# Reading a nanobody interface through its mutants

The target is a bifunctional inhibitor/plant lipid transfer protein/seed storage helical domain-containing protein from the Heliantheae alliance, or possibly one domain of it.

Target sequence: MALLVAVLLARASLVKGVDCNPSFLDPCVPAFKDPKAQATDACCDNLEEKKPCLCVWYMDPETSRYFKMPGADHVSASCGVEFPYRKTCH

Starting nanobody, numbered sequentially: EVQLVESGGGLVQPGGSLRLSCAASGRTDIVRGMAWFRQAPGQEREFVAGINLIDGSTLYADSVRGRFTNSRDNSKNTLYLQMNSLRAEDTAVYYCAAFRNKNLEGVREPAAARYWGQGTLVTVSS

Folding the sequences together gives this model.
Amino acid sequence: MALLVAVLLARASLVKGVDCNPSFLDPCVPAFKDPKAQATDACCDNLEEKKPCLCVWYMDPETSRYFKMPGADHVSASCGVEFPYRKTCH
Amino acid sequence: EVQLVESGGGLVQPGGSLRLSCAASGRTDIVRGMAWFRQAPGQEREFVAGINLIDGSTLYADSVRGRFTNSRDNSKNTLYLQMNSLRAEDTAVYYCAAFRNKNLEGVREPAAARYWGQGTLVTVSS
């Protein structure tokens, strides 16, 4: 039962073979919240690896809030990862 | 995890030339843009020159265009700033900055820089 649920959750997170588990955003949370905080390299590394997940996270109510936080633009600029707009996500 | 060390600053007469170097070490694979900034006493830090390390394109502040040239060695671990026709207003501490962002509009912004050198002093004086 627990193994099957874990497999199903992992599959629901996959986009183009990439795991989109929301926990990959956890290292970025302090920098999302505070526009003066520098995103860590761990945060930036996750965003770069998880570019295929950005639209999933942007459209999902649970994770979309991060992209509206005061630090979101600074995270995007300093990590060199463009965040999507609603028009570019389906 | 990226360290930047500037060198090549010094005293030079107006009309003279200097070549600054910025050696990068550590996780240099994540560095996709680099720029020079400068700060004179009592002034805000200002953009001087930037480079996209992926395609080699460059951007210059209007005050230095035609006089300063960004370049890099084949390893892309060292950035150079060739400064010609130096003027007294070029007197400043010059800082090297490194970016994960390759976009030249992005490297104009000191807030997007992730790594900074300690600076090297350039004095242009008779």

All structures and outcomes here are computed predictions, not measurements.

## CDR3 and its neighbours in CDR1

Does A112G/R114N show enhanced predicted affinity over the starting nanobody, our working design?

Prediction: No, greatly diminished. In CDR3, A112 rests against target A77, while R114 forms a salt bridge with target D41, hydrogen-bonds to the A39 backbone and packs against S78. The shorter replacements reach only S78. Either substitution could be responsible.

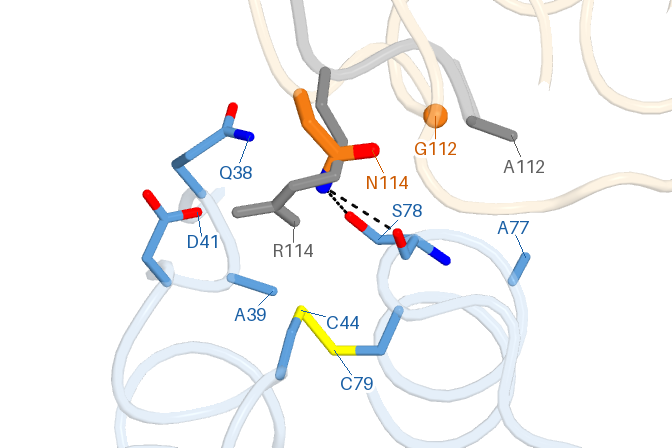
A112G/R114N near target D41, A77 and S78, with old side chains gray, new ones orange and target residues blue. In every panel, a dashed line is a polar contact in that particular model; the text counts only contacts that most of the models share.

Is N101Y predicted to enhance affinity, reduce it or leave it alone?

Prediction: Strongly affinity-reducing. Tyrosine keeps this CDR3 position's contact with target G80 but loses asparagine's hydrogen bond to the A77 backbone. Binder A113 also loses its backbone bond to target Q38. A small polar side chain seems to fit better.

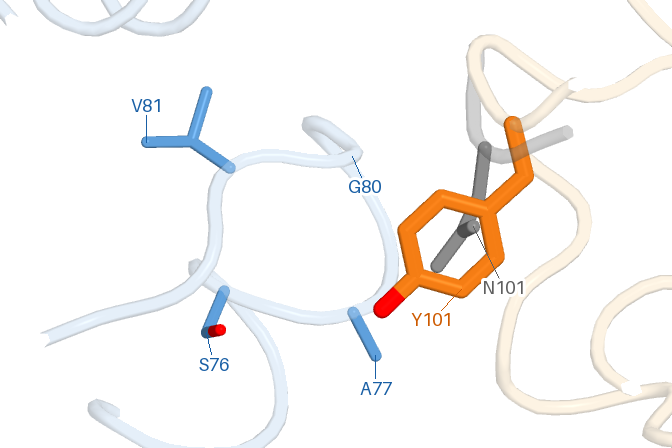
N101Y beside target A77 and G80.

Does R32Y/R114N give better predicted affinity than the working design?

Prediction: No, much poorer. Tyrosine cannot replace the salt bridge from CDR1's R32 to target E48, and N114 bonds only to the target's S78 backbone. Other binder residues gain contacts with target D41, apparently too little to offset removing two positive charges from an acidic interface.

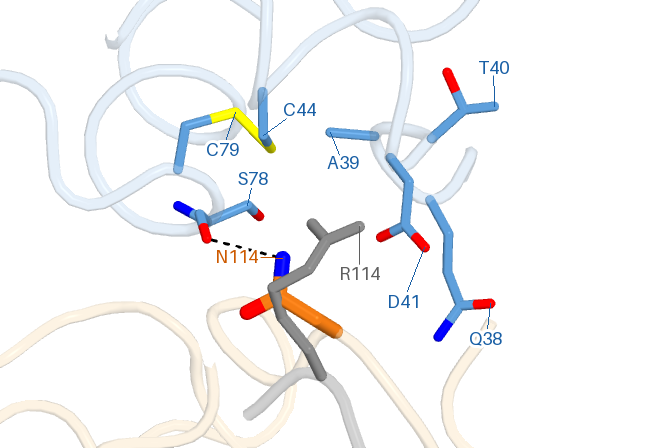
The R114N substitution of R32Y/R114N, near target A39, D41 and S78.

## Around the acidic helix

True or false: R32K/R100S is expected to favor binding.

Prediction: False; it would strongly disfavor binding. CDR3's R100 forms salt bridges with target D41, D45 and E48 and lies against C44 and C79. Lysine preserves the charge at 32, but serine has neither R100's charge nor its reach. The mutant has no reliably modelled pose.

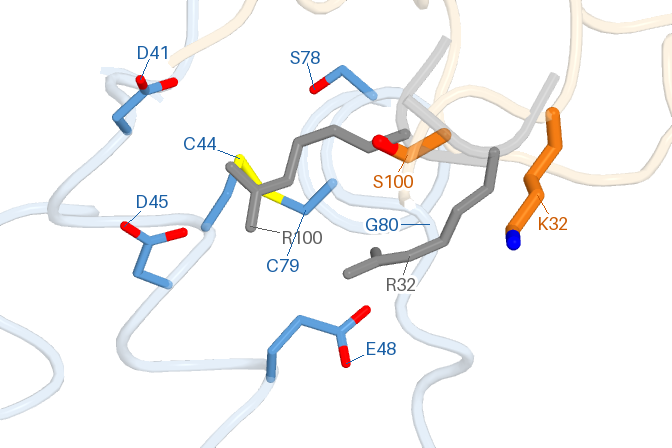
R32K/R100S with target D41, D45 and E48.

What would you expect R100Y/N101Y to do to binding strength?

Prediction: Probably weaken it greatly. Two neutral rings replace the arginine serving the target's acids and the asparagine bonded to its A77 backbone. The docking is uncertain, so new contacts cannot be assigned.

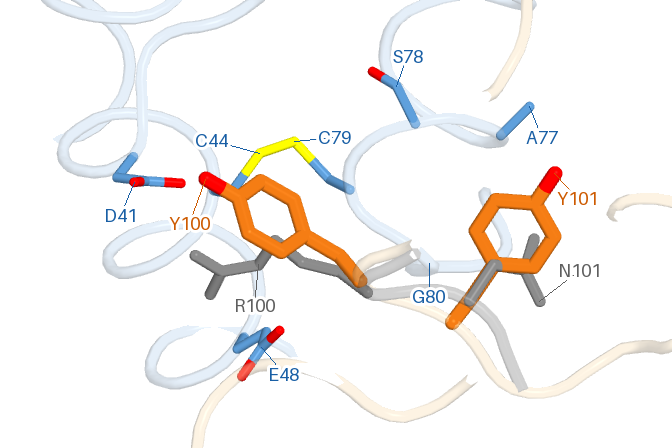
R100Y/N101Y laid onto the working design's pose, near target D41, E48 and A77.

Does R100N/N101L show enhanced predicted affinity?

Prediction: No, greatly diminished. Asparagine at 100 cannot form salt bridges, and leucine's side chain at 101 cannot hydrogen-bond. These are plausible causes, although again no dependable pose emerges.

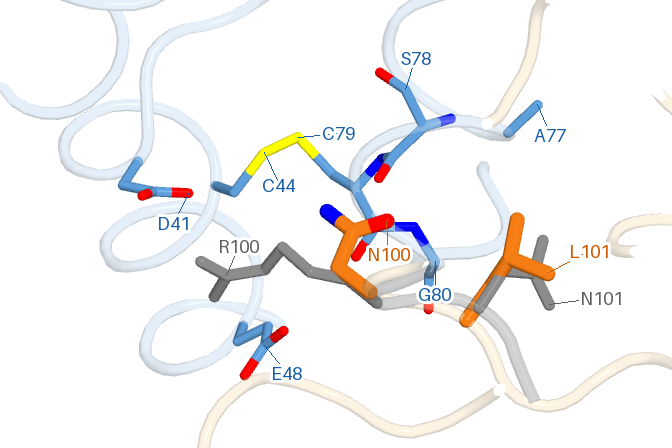
R100N/N101L overlaid on the working design's pose, beside target D41, E48 and A77.

How would you categorise the predicted effect of I30G on affinity?

Prediction: Strongly affinity-reducing. I30, in CDR1, only grazes target D41. Yet with glycine there, binder R100 loses its salt bridge to D41 and N101 its bond to the target's A77 backbone. Isoleucine may support the loops that make those contacts.

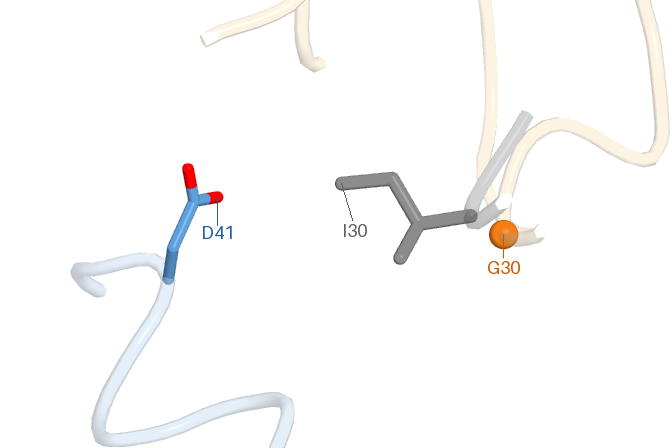
I30G next to target D41.

Does N101V/R114N give better predicted affinity than the working design?

Prediction: No, much poorer. Valine removes the amide that bonds to target A77, and asparagine removes a charge that pairs with target D41. The complex is too uncertain to show which loss matters more.

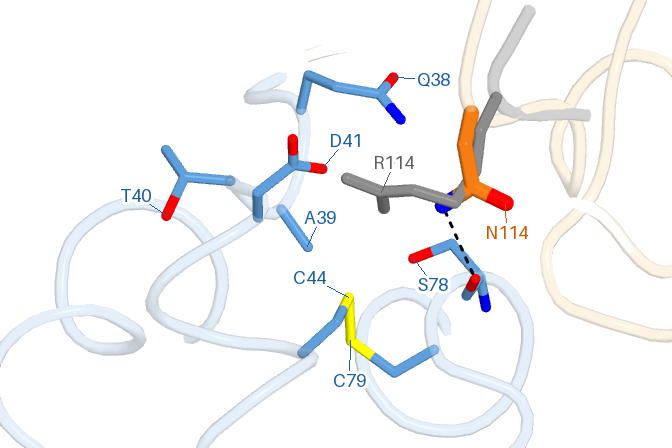
The R114N substitution of N101V/R114N, with target A39, D41 and S78.

True or false: I30E/R100I is expected to favor binding.

Prediction: False; it would strongly disfavor binding. Glutamate introduces a negative charge near target D41, while isoleucine removes R100's positive one. Repulsion is plausible, but there is no trustworthy pose to confirm it. None of the mutants so far is carried forward.

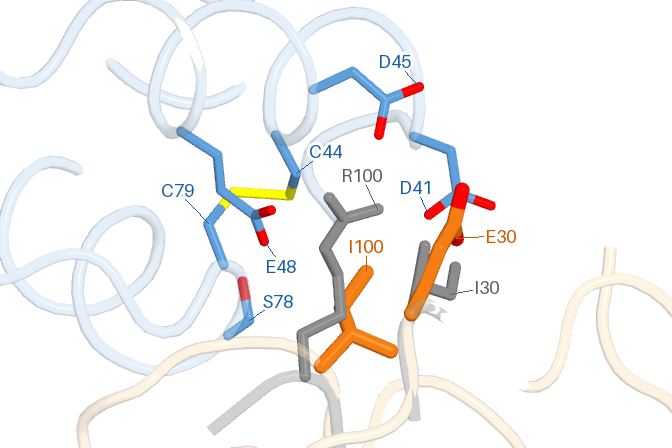
I30E/R100I placed on the working design's pose, near target D41, D45 and E48.

## CDR3 across the two helices

What would you expect A112V to do to binding strength?

Prediction: Probably strengthen it. Valine packs against target A77 as alanine does, and its extra methyl groups may cover that nonpolar spot more fully. An unfavorable approach between the binder's framework E1 and target D41, both negative, also disappears. A112V joins the working design.

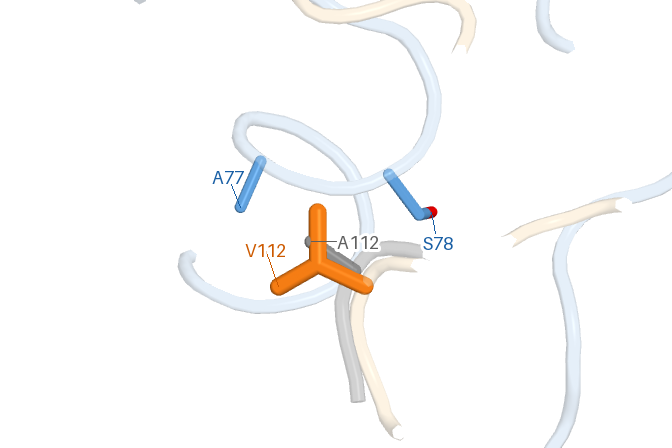
A112V beside target A77 and S78.

Does Y115W show enhanced predicted affinity over this new working design?

Prediction: No, comparable. CDR3's Y115 hydrogen-bonds to target D41, which tryptophan only brushes, and binder R114 loses its packing against target S78. That hydrogen bond appears dispensable when a large ring remains. Y115 stays.

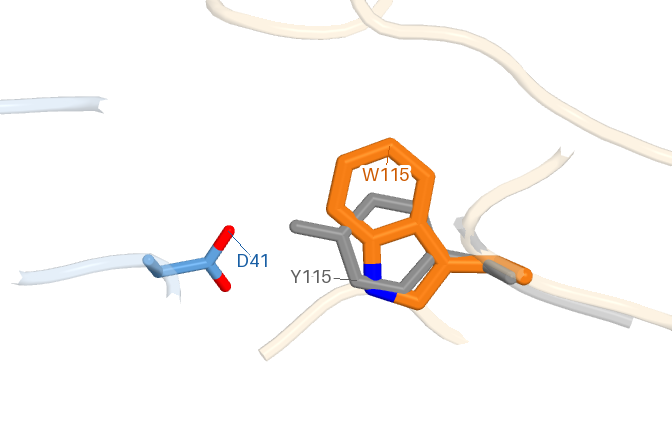
Y115W near target D41.

Is R100V predicted to be affinity-enhancing, affinity-reducing or neutral?

Prediction: Strongly affinity-reducing. Valine makes none of arginine's salt bridges and only skims target A77 through G80. The nanobody shifts, breaking the bridges from its R27 and R32 to target D45 and E48, and N101's bond to A77. Despite some new contacts elsewhere, this single substitution suggests that R100 anchors the pose. It is retained.

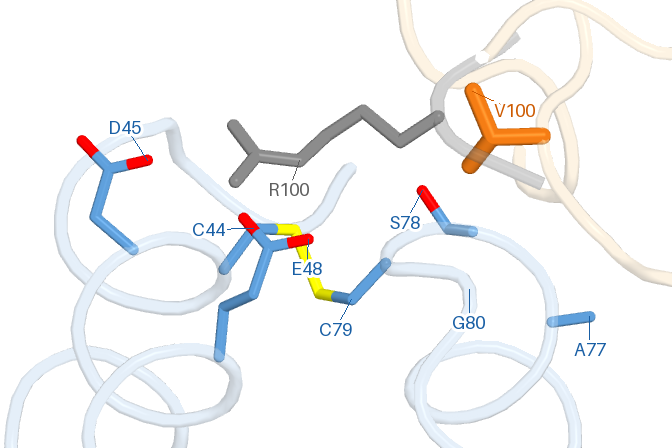
R100V with target D45, E48 and A77 through G80.

Does N101F give better predicted affinity than the working design?

Prediction: No, poorer. Like tyrosine, phenylalanine keeps the contact with target G80 and forfeits the bond to the A77 backbone. Binder V112 gains packing against target S78, but the lost bond seems to count for more. N101 stays.

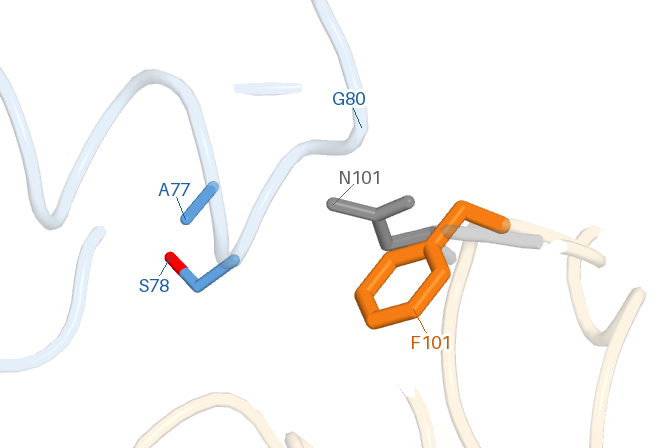
N101F beside target A77, S78 and G80.

True or false: R114Y is expected to favor binding.

Prediction: False; it would strongly disfavor binding, and R114 is kept. Tyrosine packs against target Q38, C44 and S78 and hydrogen-bonds to the backbone of A39, T40 and D41. However, the D41 salt bridge goes, as does binder A113's backbone bond to Q38. The rigid ring may disturb the neighbouring backbone, though the contacts alone do not explain so large a drop.

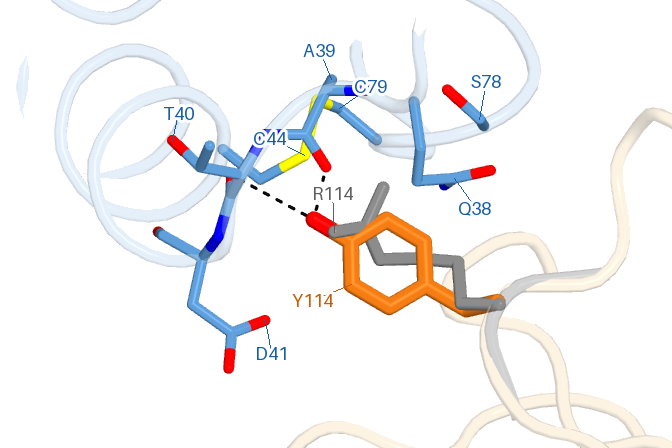
R114Y among target Q38, A39, T40, D41, C44 and S78.

What would you expect G106F/R114M to do to binding strength?

Prediction: Probably strengthen it. CDR3's G106 has no steady contact, whereas phenylalanine reaches target A77. Methionine gives up arginine's polar contacts and packs against target Q38, C44 and S78, as tyrosine does, but leaves binder A113's bond intact. Its flexibility may help, although neither substitution is tested alone. Both enter the working design.

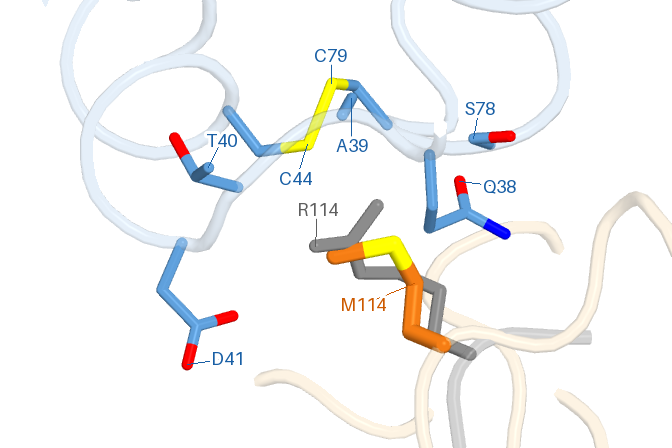
The R114M substitution of G106F/R114M, with target Q38, C44 and S78.

Does Y115Q show enhanced predicted affinity over the updated working design?

Prediction: No, greatly diminished. Y115 both bonds to and leans on target D41, while glutamine makes no lasting contact. Binder A111 loses its backbone bond to target H74, and A113 and M114 lose contacts with target Q38. Since tryptophan is tolerated, aromatic bulk may hold this stretch of CDR3 in place. Y115 remains.

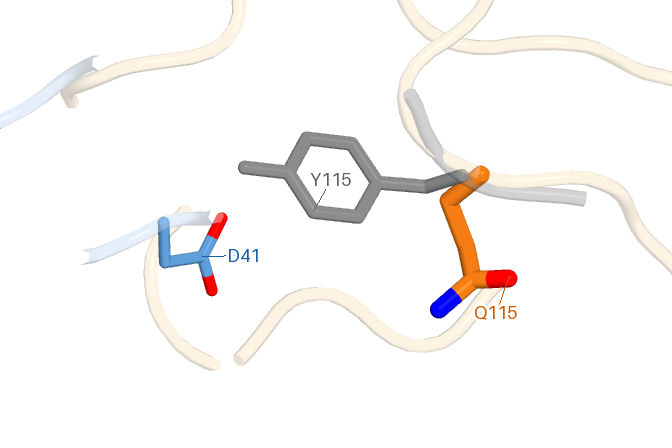
Y115Q next to target D41.

How would you categorise the predicted effect of V112Y on affinity?

Prediction: Affinity-neutral. Tyrosine keeps the packing against target A77 and extends to H74, while binder M114 gains contact with target A39. There is evidently room for a ring, but the added contacts bring no clear benefit. V112 stays.

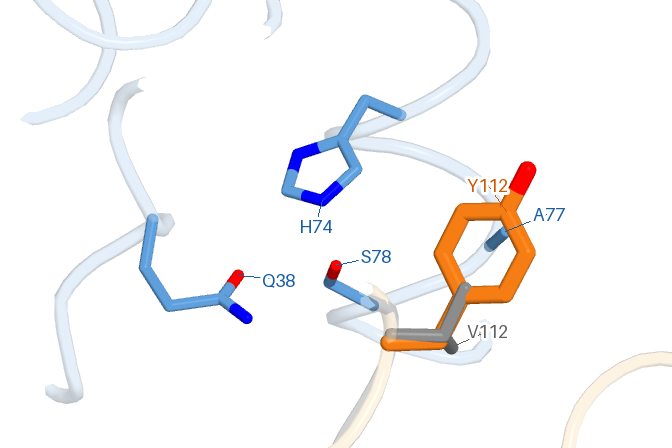
V112Y with target H74 and A77.

## The interface as a whole

The best design carries G106F/A112V/R114M. It is predicted to bind far better than the starting nanobody, with a confidently modelled interface.

Final sequence: EVQLVESGGGLVQPGGSLRLSCAASGRTDIVRGMAWFRQAPGQEREFVAGINLIDGSTLYADSVRGRFTNSRDNSKNTLYLQMNSLRAEDTAVYYCAAFRNKNLEFVREPAVAMYWGQGTLVTVSS

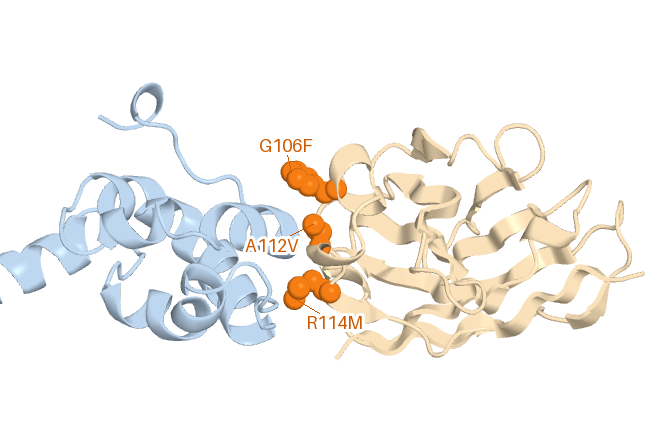
The final complex, with the target pale blue, the binder pale orange and side chains that differ from the start as orange spheres.

The predictions favor long, positive side chains facing the target's acidic helix. In the final design, binder R100 pairs with D41 and D45, R27 with D45, and R32 with E48. The evidence is strongest for R100, since every mutant replacing it fares far worse.

Around target A77, they favor a small hydrogen-bonding residue, N101, for the backbone, with nonpolar packing from V112 and possibly F106. Flexible M114 is favored against target Q38, C44 and S78, at least alongside F106. An aromatic at binder 115 and isoleucine at 30 appear to support neighbouring contacts, including the backbone bonds from A111 and A113 to target H74 and Q38.

The predictions argue against neutral residues at binder 100, rings at 101, tyrosine at 114, glycine at 30 and glutamine at 115. Added packing is favored only in designs that keep R100's anchor and the hydrogen bonds around it.